# Loop substitutions in a nanobody against a DUF2384 domain

The nanobody covered a largely helical surface of a DUF2384 domain-containing protein from Persicirhabdus sediminis, where aromatic and aliphatic side chains lay among acidic ones. All structures and binding changes described here were computed by a model, and none was measured in the laboratory.

Target: MSSATLQQGLAFTLVENIKQKLACTDQEMASALGISLSTYARLKRTPNSSISQISSEKIYRILSAINTAYQTFDSEEDAELWLKYPSAELAGIPAHILLHEPGTTKVIQELRKIQQGVFA

Starting nanobody: QVKLQESGGGLVQPGESLTLSCAVSVRVSFPWTLGWYRQAPGKQREMVASIKFYPKTDYLDSVKGRFTVSRDNTKNTVKLQMNSLKPEDTAIYYCNARWSLKRRDEDYWGQGTQVTVSS

In silico complex, binder last:
């Protein structure tokens, strides 16, 4: 297990990749990380920036939901589109809902129902 | 149980239009790939149009620009709008629902509806 990345937290480029996958705004991602939009903007402009350990833990939680979607669908394309398309069961867009608890847990639970074929 | 029931087939003249509809017993907003296949006498069944649980569609080349697949999540239906019909479109048309998930490959069919385009 590599600990070097975790001492300073995750690279900001990972955050931007996740933002792109989820098609969310800087403001939404900043809120998910527990930081201000102005702090987000500074990290974005700073070469080789990293997020805090606390923000990294939130990213790992968000990644858990994204990875569960990848494990559910035939392709990553389908998983990402499911995340970005409104869900009647969740009453919203999973990519937005998963950014905060209890939404992250609800998205994972819905994906597990889909994997098991629970329709009613 | 997934149940599919087609309607809207019939006999038409070349150049006319038909709308096929498929009532689906499961929520169409679930991760189904829904679609329409057709089978002419003596030929293999072929995919005509498909639509994923998000609005990505795919079409048989010979029907592109003439046919449009859509779904209505509130009415729980899948439709195929068929314009500029040709005698070669004559076939039994089947509604299909495919559960496109890792480790699950489930496929359900309606009983079919006849479309006949006279010459």
């Amino acid at each position: 297990m590599s600990s070097a990345t975790l001492q300073q937290g995750l690279a900001f480029t990972l955050v931007e990749n996740i933002k792109q996958k989820l098609a969310c705004t800087d403001q939404e991602m900043a809120s998910a990380l527990g930081i201000s939009l102005s702090t987000y903007a500074r990290l974005k402009r700073t070469p080789n920036s990293s997020i805090s350990q606390i923000s990294s833990e939130k990213i790992y939680r968000i990644l858990s939901a994204i990875n569960t979607a990848y494990q559910t669908f035939d392709s990553e394309e389908d998983a990402e589109l499911w995340l970005k398309y409104p869900s009647a069961e969740l009453a919203g867009i999973p990519a937005h809902i998963l950014l905060h608890e209890p939404g992250t847990t609800k998205v994972i639970q819905e994906l597990r129902k889909i994997q098991q074929g629970v329709f009613a | 149980q997934v149940k599919l029931q087609e309607s809207g087939g019939g006999l038409v003249q070349p150049g006319e239009s038909l709308t096929l509809s498929c009532a689906v017993s499961v929520r169409v907003s679930f991760p189904w790939t829904l679609g329409w296949y057709r089978q002419a006498p003596g030929k293999q069944r072929e995919m005509v149009a498909s639509i994923k649980f998000y609005p990505k569609t795919d079409y048989l080349d010979s029907v592109k620009g003439r046919f449009t697949v859509s779904r209505d999540n509130t009415k729980n239906t899948v439709k195929l709008q068929m314009n500029s019909l040709k005698p070669e479109d004559t076939a039994i048309y089947y509604c299909n629902a495919r559960w496109s998930l890792k480790r699950r490959d489930e496929d359900y069919w309606g009983q079919g509806t006849q479309v006949t385009v006279s010459s």

Residues are numbered sequentially along each chain, without an antibody numbering scheme. Initially, the binder's CDR1 loop contacted target Phe73, Glu89, Ile114 and Phe119. CDR2 lay mainly along target Glu77 to Tyr85, and CDR3 met target Tyr70 to Asp74, Ile114 and Phe119. Each variant was made from the running best and compared with it.

## Variant 1: R27Y, P31E and K102R

Engineered into the starting design, R27Y, P31E and K102R loosened predicted binding. In CDR1, Arg27 had formed a salt bridge with target Glu89, and Pro31 had rested against target Phe73 and Ile114. Lys102 in CDR3 had hydrogen-bonded to the target backbone. The variant could not be placed reliably, so its contacts offered no explanation.

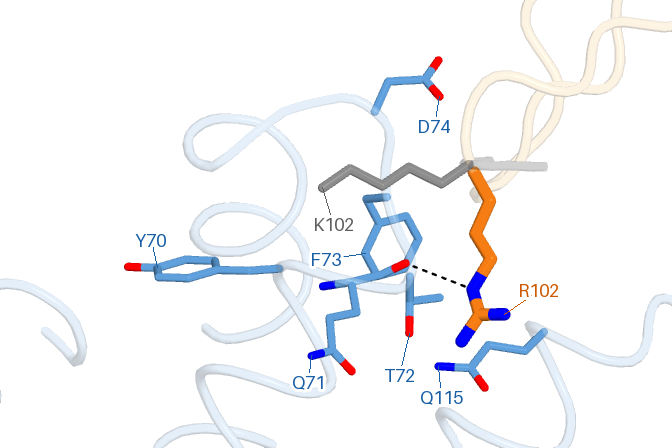
K102R near target Tyr70 to Asp74 and Gln115, with the old side chain gray, the new one orange and target residues blue. Dashes in these pictures mark polar contacts in a single prediction; only those that persist from model to model count as bonds in the text.

## Variant 2: S100R

For the binder carrying S100R, predicted association was favored over the running best. Ser100 in CDR3 had only grazed target Phe73 and Asp74, whereas arginine lay against Asp74, and binder Phe30 gained contact with target Leu81 and Trp82. A long cationic side chain plausibly suited this acidic spot. S100R was carried forward.

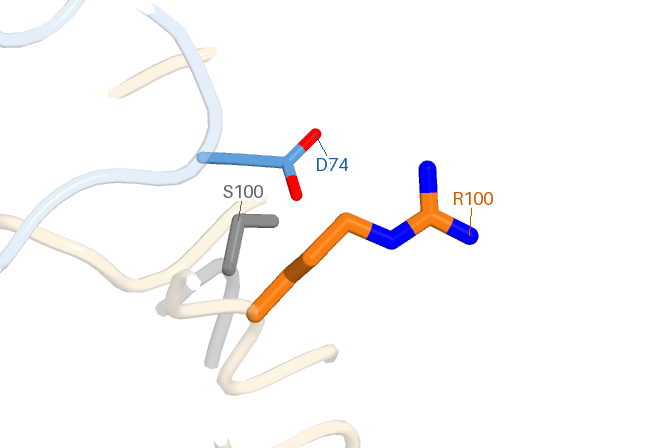
S100R beside target Asp74.

## Variant 3: F53L and K102R

With F53L and K102R on the binder, predicted binding fell. Leu53 in CDR2 retained the contact with target Tyr85. Arg102 hydrogen-bonded to the backbone of target Tyr70 and Phe73 but no longer packed against Phe73, and binder Phe30 left target Leu81. Poorer nonpolar packing may have outweighed the added bond.

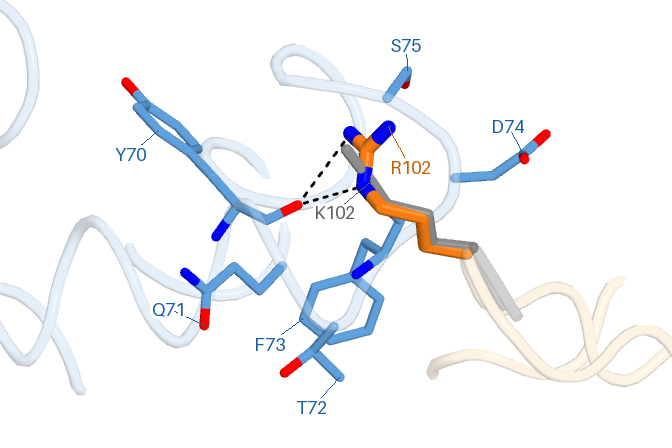
K102R beside target Tyr70 to Ser75.

## Variant 4: P55D, W99Y and R103S

Per the model, P55D, W99Y and R103S greatly enhanced recognition of the target. In CDR3, Tyr99 kept tryptophan's contacts with target Gly117 and Phe119 and exchanged packing on target Ile114 for a hydrogen bond to its backbone. Binder positions 55 and 103 made no lasting contact before or after. The new bond was a plausible contributor, though its effect was not isolated. All three substitutions were carried forward.

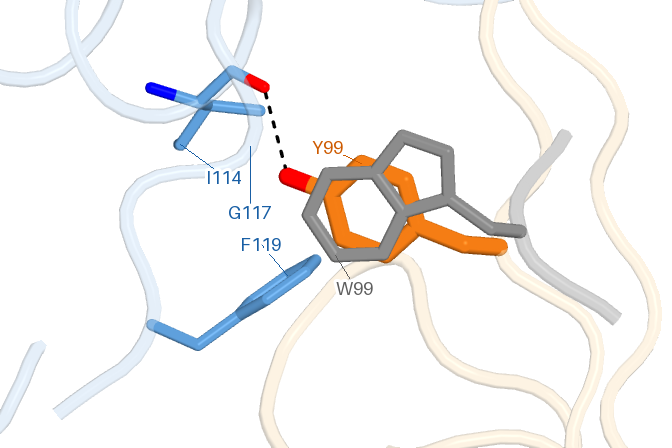
W99Y beside target Ile114, Gly117 and Phe119.

## Variant 5: R100P, L101R and K102R

Against the target, the R100P, L101R and K102R variant was predicted to perform far worse than the running best. No reliable binding mode emerged. Proline could not reproduce the salt bridge from binder Arg100 to target Asp74, and arginine was probably a poor replacement for binder Leu101, which had nestled against target Thr72, Phe73, Ile114 and Gln115.

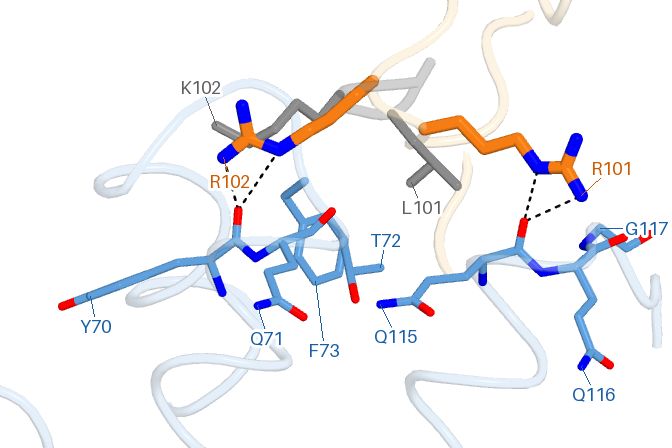
K102R and L101R near target Tyr70 to Phe73 and Gln115 to Gly117.

## Variant 6: Y99F, K102R and R104V

Engineered into the running best, Y99F, K102R and R104V greatly loosened predicted binding. The binder's orientation became uncertain, leaving new contacts unknown. The substitutions removed the Tyr99 hydroxyl and the side chain of Arg104, a CDR3 residue that had hydrogen-bonded to the backbone of target Gln115 and Gln116.

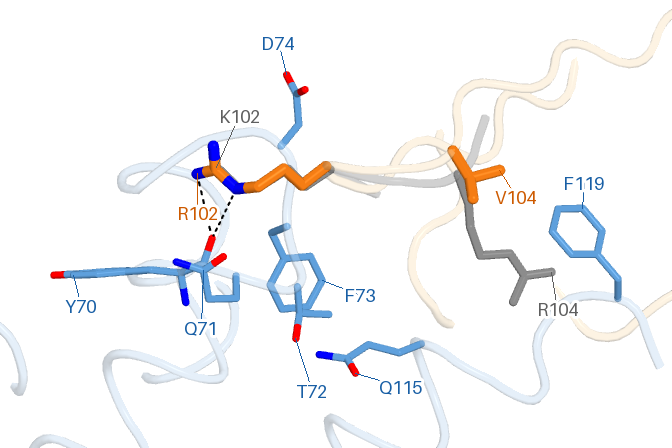
K102R and R104V near target Tyr70 to Asp74, Gln115 and Phe119.

## Variant 7: Y54F, Y99F and K102I

For the binder carrying Y54F, Y99F and K102I, predicted association was strongly disfavored. Phe54 in CDR2 kept target Leu81 and added Tyr85, but Phe99 lost the bond to target Ile114 and the contact with Gly117. Ile102 retained backbone pairing with target Thr72 while losing Gln71 and Phe73, perhaps because its branched side chain lacked lysine's reach.

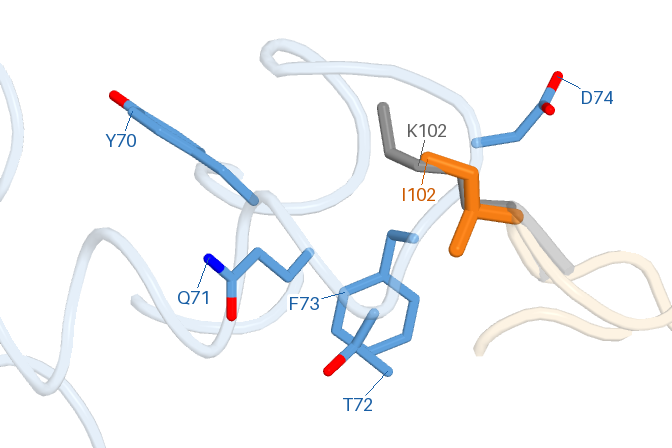
K102I beside target Tyr70 to Asp74.

## Variant 8: V28G and R104V

With V28G and R104V on the binder, predicted binding went down. Gly28 in CDR1 gained a backbone hydrogen bond to target Glu89, where valine had made no lasting contact. Val104 offered nothing in place of arginine's bonds to target Gln115 and Gln116, and binder Trp32 left target Phe119. These losses apparently outweighed the gain.

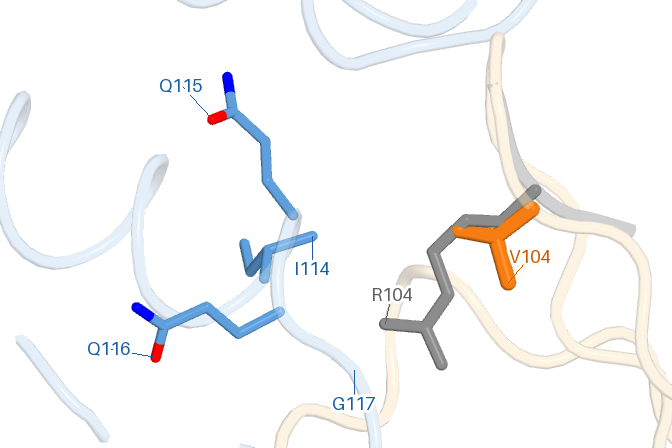
R104V near target Ile114 to Gly117.

## Variant 9: Y99F and K102R

Per the model, Y99F and K102R impaired recognition. Phe99 again retained only target Phe119, while Arg102 bonded to the backbone of target Tyr70 but lost packing on Phe73. Either change could have been responsible. The decline was milder than in variant 6, suggesting that R104V had added to the cost there.

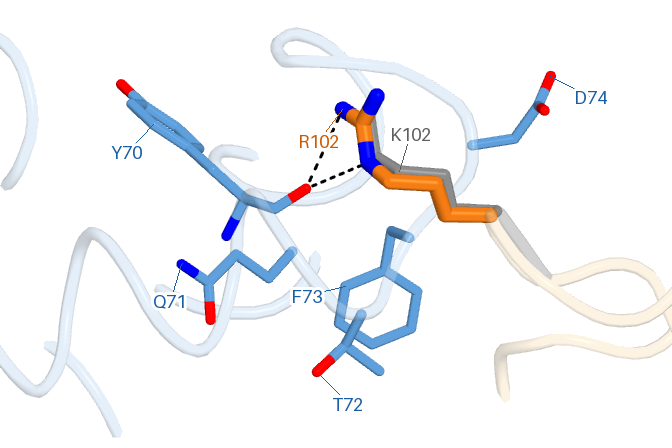
K102R beside target Tyr70 to Asp74.

## Variant 10: F30K, L101K and R104N

The F30K, L101K and R104N variant was predicted to perform far worse than the running best. Phe30 in CDR1 had packed against target Phe73, Asp78, Leu81 and Trp82, whereas lysine lay against target Glu89. Lys101 kept only target Gln115, and Asn104 made no persistent contact. Both lysines had left a mostly hydrophobic patch, consistent with the cost of burying charge.

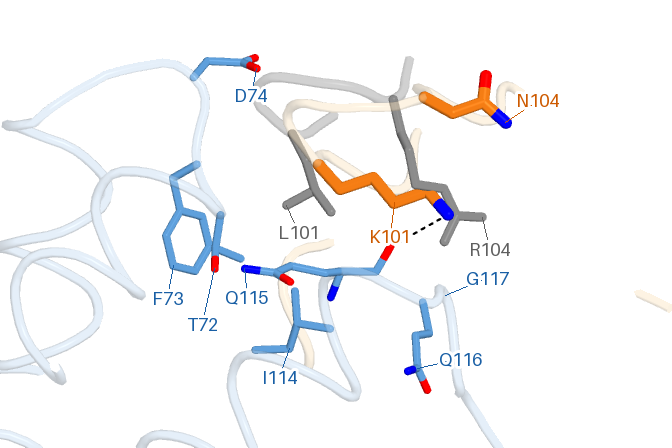
L101K and R104N near target Thr72 to Asp74 and Ile114 to Gly117.

## Variant 11: F30Y and Y54Q

Engineered into the running best, F30Y and Y54Q loosened predicted binding. Tyr30 kept target Phe73 and Trp82 and bonded to the backbone of Asp78, while Gln54 rested on target Tyr85. Neither retained its contact with target Leu81, so the more polar pair may have covered this nonpolar residue less well.

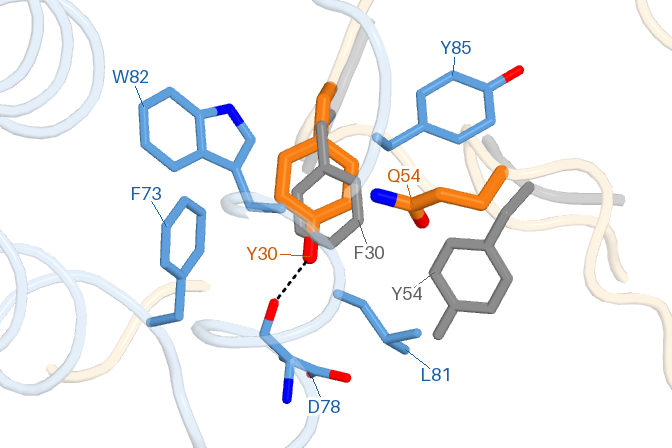
F30Y and Y54Q near target Phe73, Asp78, Leu81, Trp82 and Tyr85.

## Variant 12: R104V

For the binder carrying R104V alone, predicted association was disfavored. Valine touched target Gly117 but could not supply arginine's hydrogen bonds to target Gln115 and Gln116. Binder Trp32 and Tyr99 moved from target Phe119 to Val118. In this background, the new packing apparently did not repay the lost bonds.

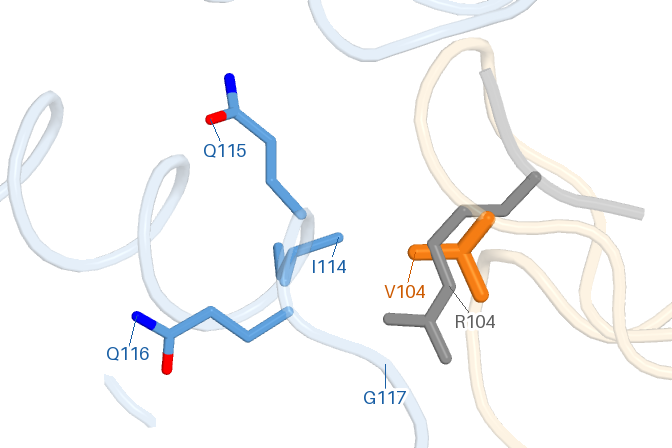
R104V beside target Ile114 to Gly117.

## Variant 13: F30M, Y99K and L101F

With F30M, Y99K and L101F on the binder, predicted binding fell sharply. The binder shifted, and Met30 lay against target Ile114 and Phe119, away from the Trp82 patch. Lys99 only skimmed target Ile114 to Gly117. Phe101 gained a backbone bond to target Asp74 but lost Thr72 and Phe73, suggesting that shape mattered here alongside hydrophobicity.

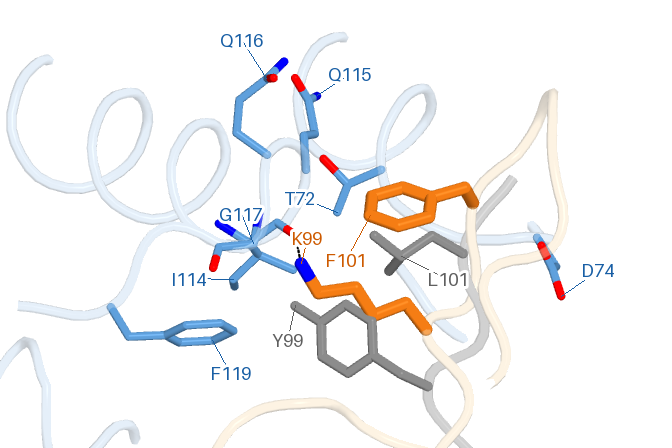
L101F and Y99K near target Thr72, Asp74, Ile114 to Gly117 and Phe119.

## Variant 14: V28G, T33S and R104V

Per the model, V28G, T33S and R104V enhanced recognition. The binder repositioned, bringing Val104 and Ser29 onto target Val118, a nonpolar partner suited to valine. Binder Phe30 exchanged target Asp78 and Leu81 for Ile114, and Gly28 grazed target Lys113 and Gly117.

Only T33S distinguished this design from variant 8, yet neither threonine nor serine at this CDR1 position made lasting target contact. Its effect was presumably indirect, perhaps through loop conformation. All three substitutions were carried forward.

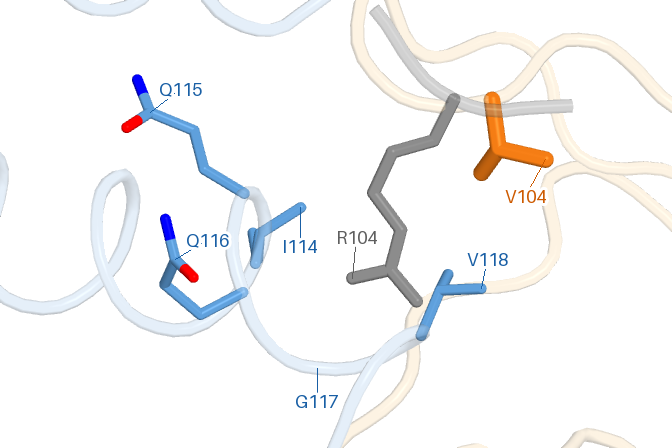
R104V beside target Ile114 to Val118.

## Variant 15: D105S

The D105S variant was predicted to perform far worse than the running best. Asp105 in CDR3 had lain against target Asp74 despite their like charges, and serine lost this contact. The binder shifted, separating Ser29 from target Val118, Phe30 from target Trp82 and Trp32 from target Leu81. Charge alone would have suggested a gain, so the aspartate may have helped hold the loop in place.

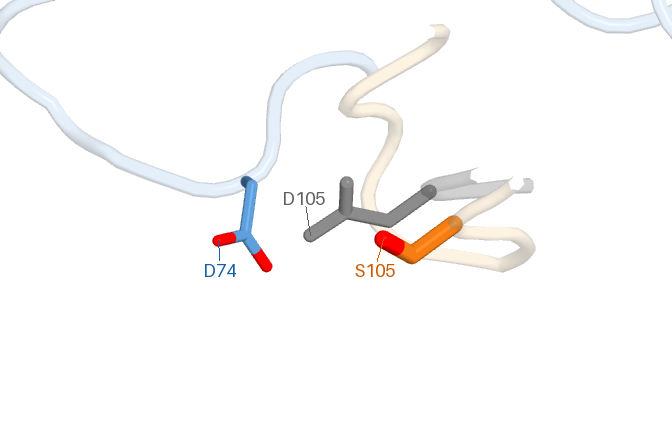
D105S near target Asp74.

## Variant 16: W32A and E106A

Engineered into the running best, W32A and E106A tightened predicted binding. Ala32 in CDR1 gave up tryptophan's contacts with target Phe73, Asp78 and Leu81, and binder position 106 made no lasting contact in either form. Binder Phe53 gained target Asp78 and binder Asp55 gained target Tyr85, although binder Arg100 lost a salt bridge to target Asp78. Removing bulk may have let CDR2 settle, but the two substitutions were not separated. Both were kept.

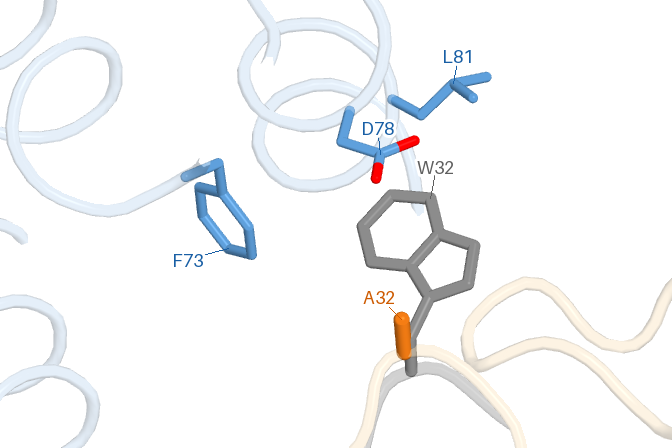
W32A near target Phe73, Asp78 and Leu81.

## The resulting design

Variant 16 was the best overall, with a confidently modelled interface and far better predicted binding than the start. It carried V28G, W32A, T33S, P55D, W99Y, S100R, R103S, R104V and E106A.

Final nanobody: QVKLQESGGGLVQPGESLTLSCAVSVRGSFPASLGWYRQAPGKQREMVASIKFYDKTDYLDSVKGRFTVSRDNTKNTVKLQMNSLKPEDTAIYYCNARYRLKSVDADYWGQGTQVTVSS

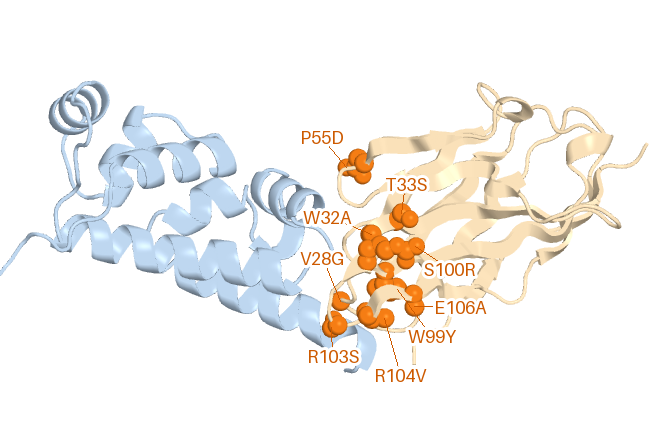
The final complex, with the target pale blue, the binder pale orange and side chains that differ from the start as orange spheres.

## What the predictions favor against this target

The predictions favored nonpolar cover for target Phe73, Trp82 and Ile114, supplied by binder Phe30 and Leu101, with aromatic binder Phe53 and Tyr54 along target Leu81, Trp82 and Tyr85. At the target's Thr72 to Asp74 stretch, they favored backbone pairing, a long cationic arginine at binder position 100 and lysine at 102. Every variant replacing Lys102 fared worse, although none changed it alone.

Near the target's C-terminus, designs with binder Tyr99 were preferred. That residue finally joined binder Val2, Val26, Ser29 and Val104 around target Val118, but valine at 104 was favored only in the variant that also carried V28G and T33S.

The predictions argued against charged side chains at binder positions 30 and 101, and against replacing binder Asp105 with serine merely to relieve a like-charge contact. A large contacting residue such as binder Trp32 was not necessarily worth keeping.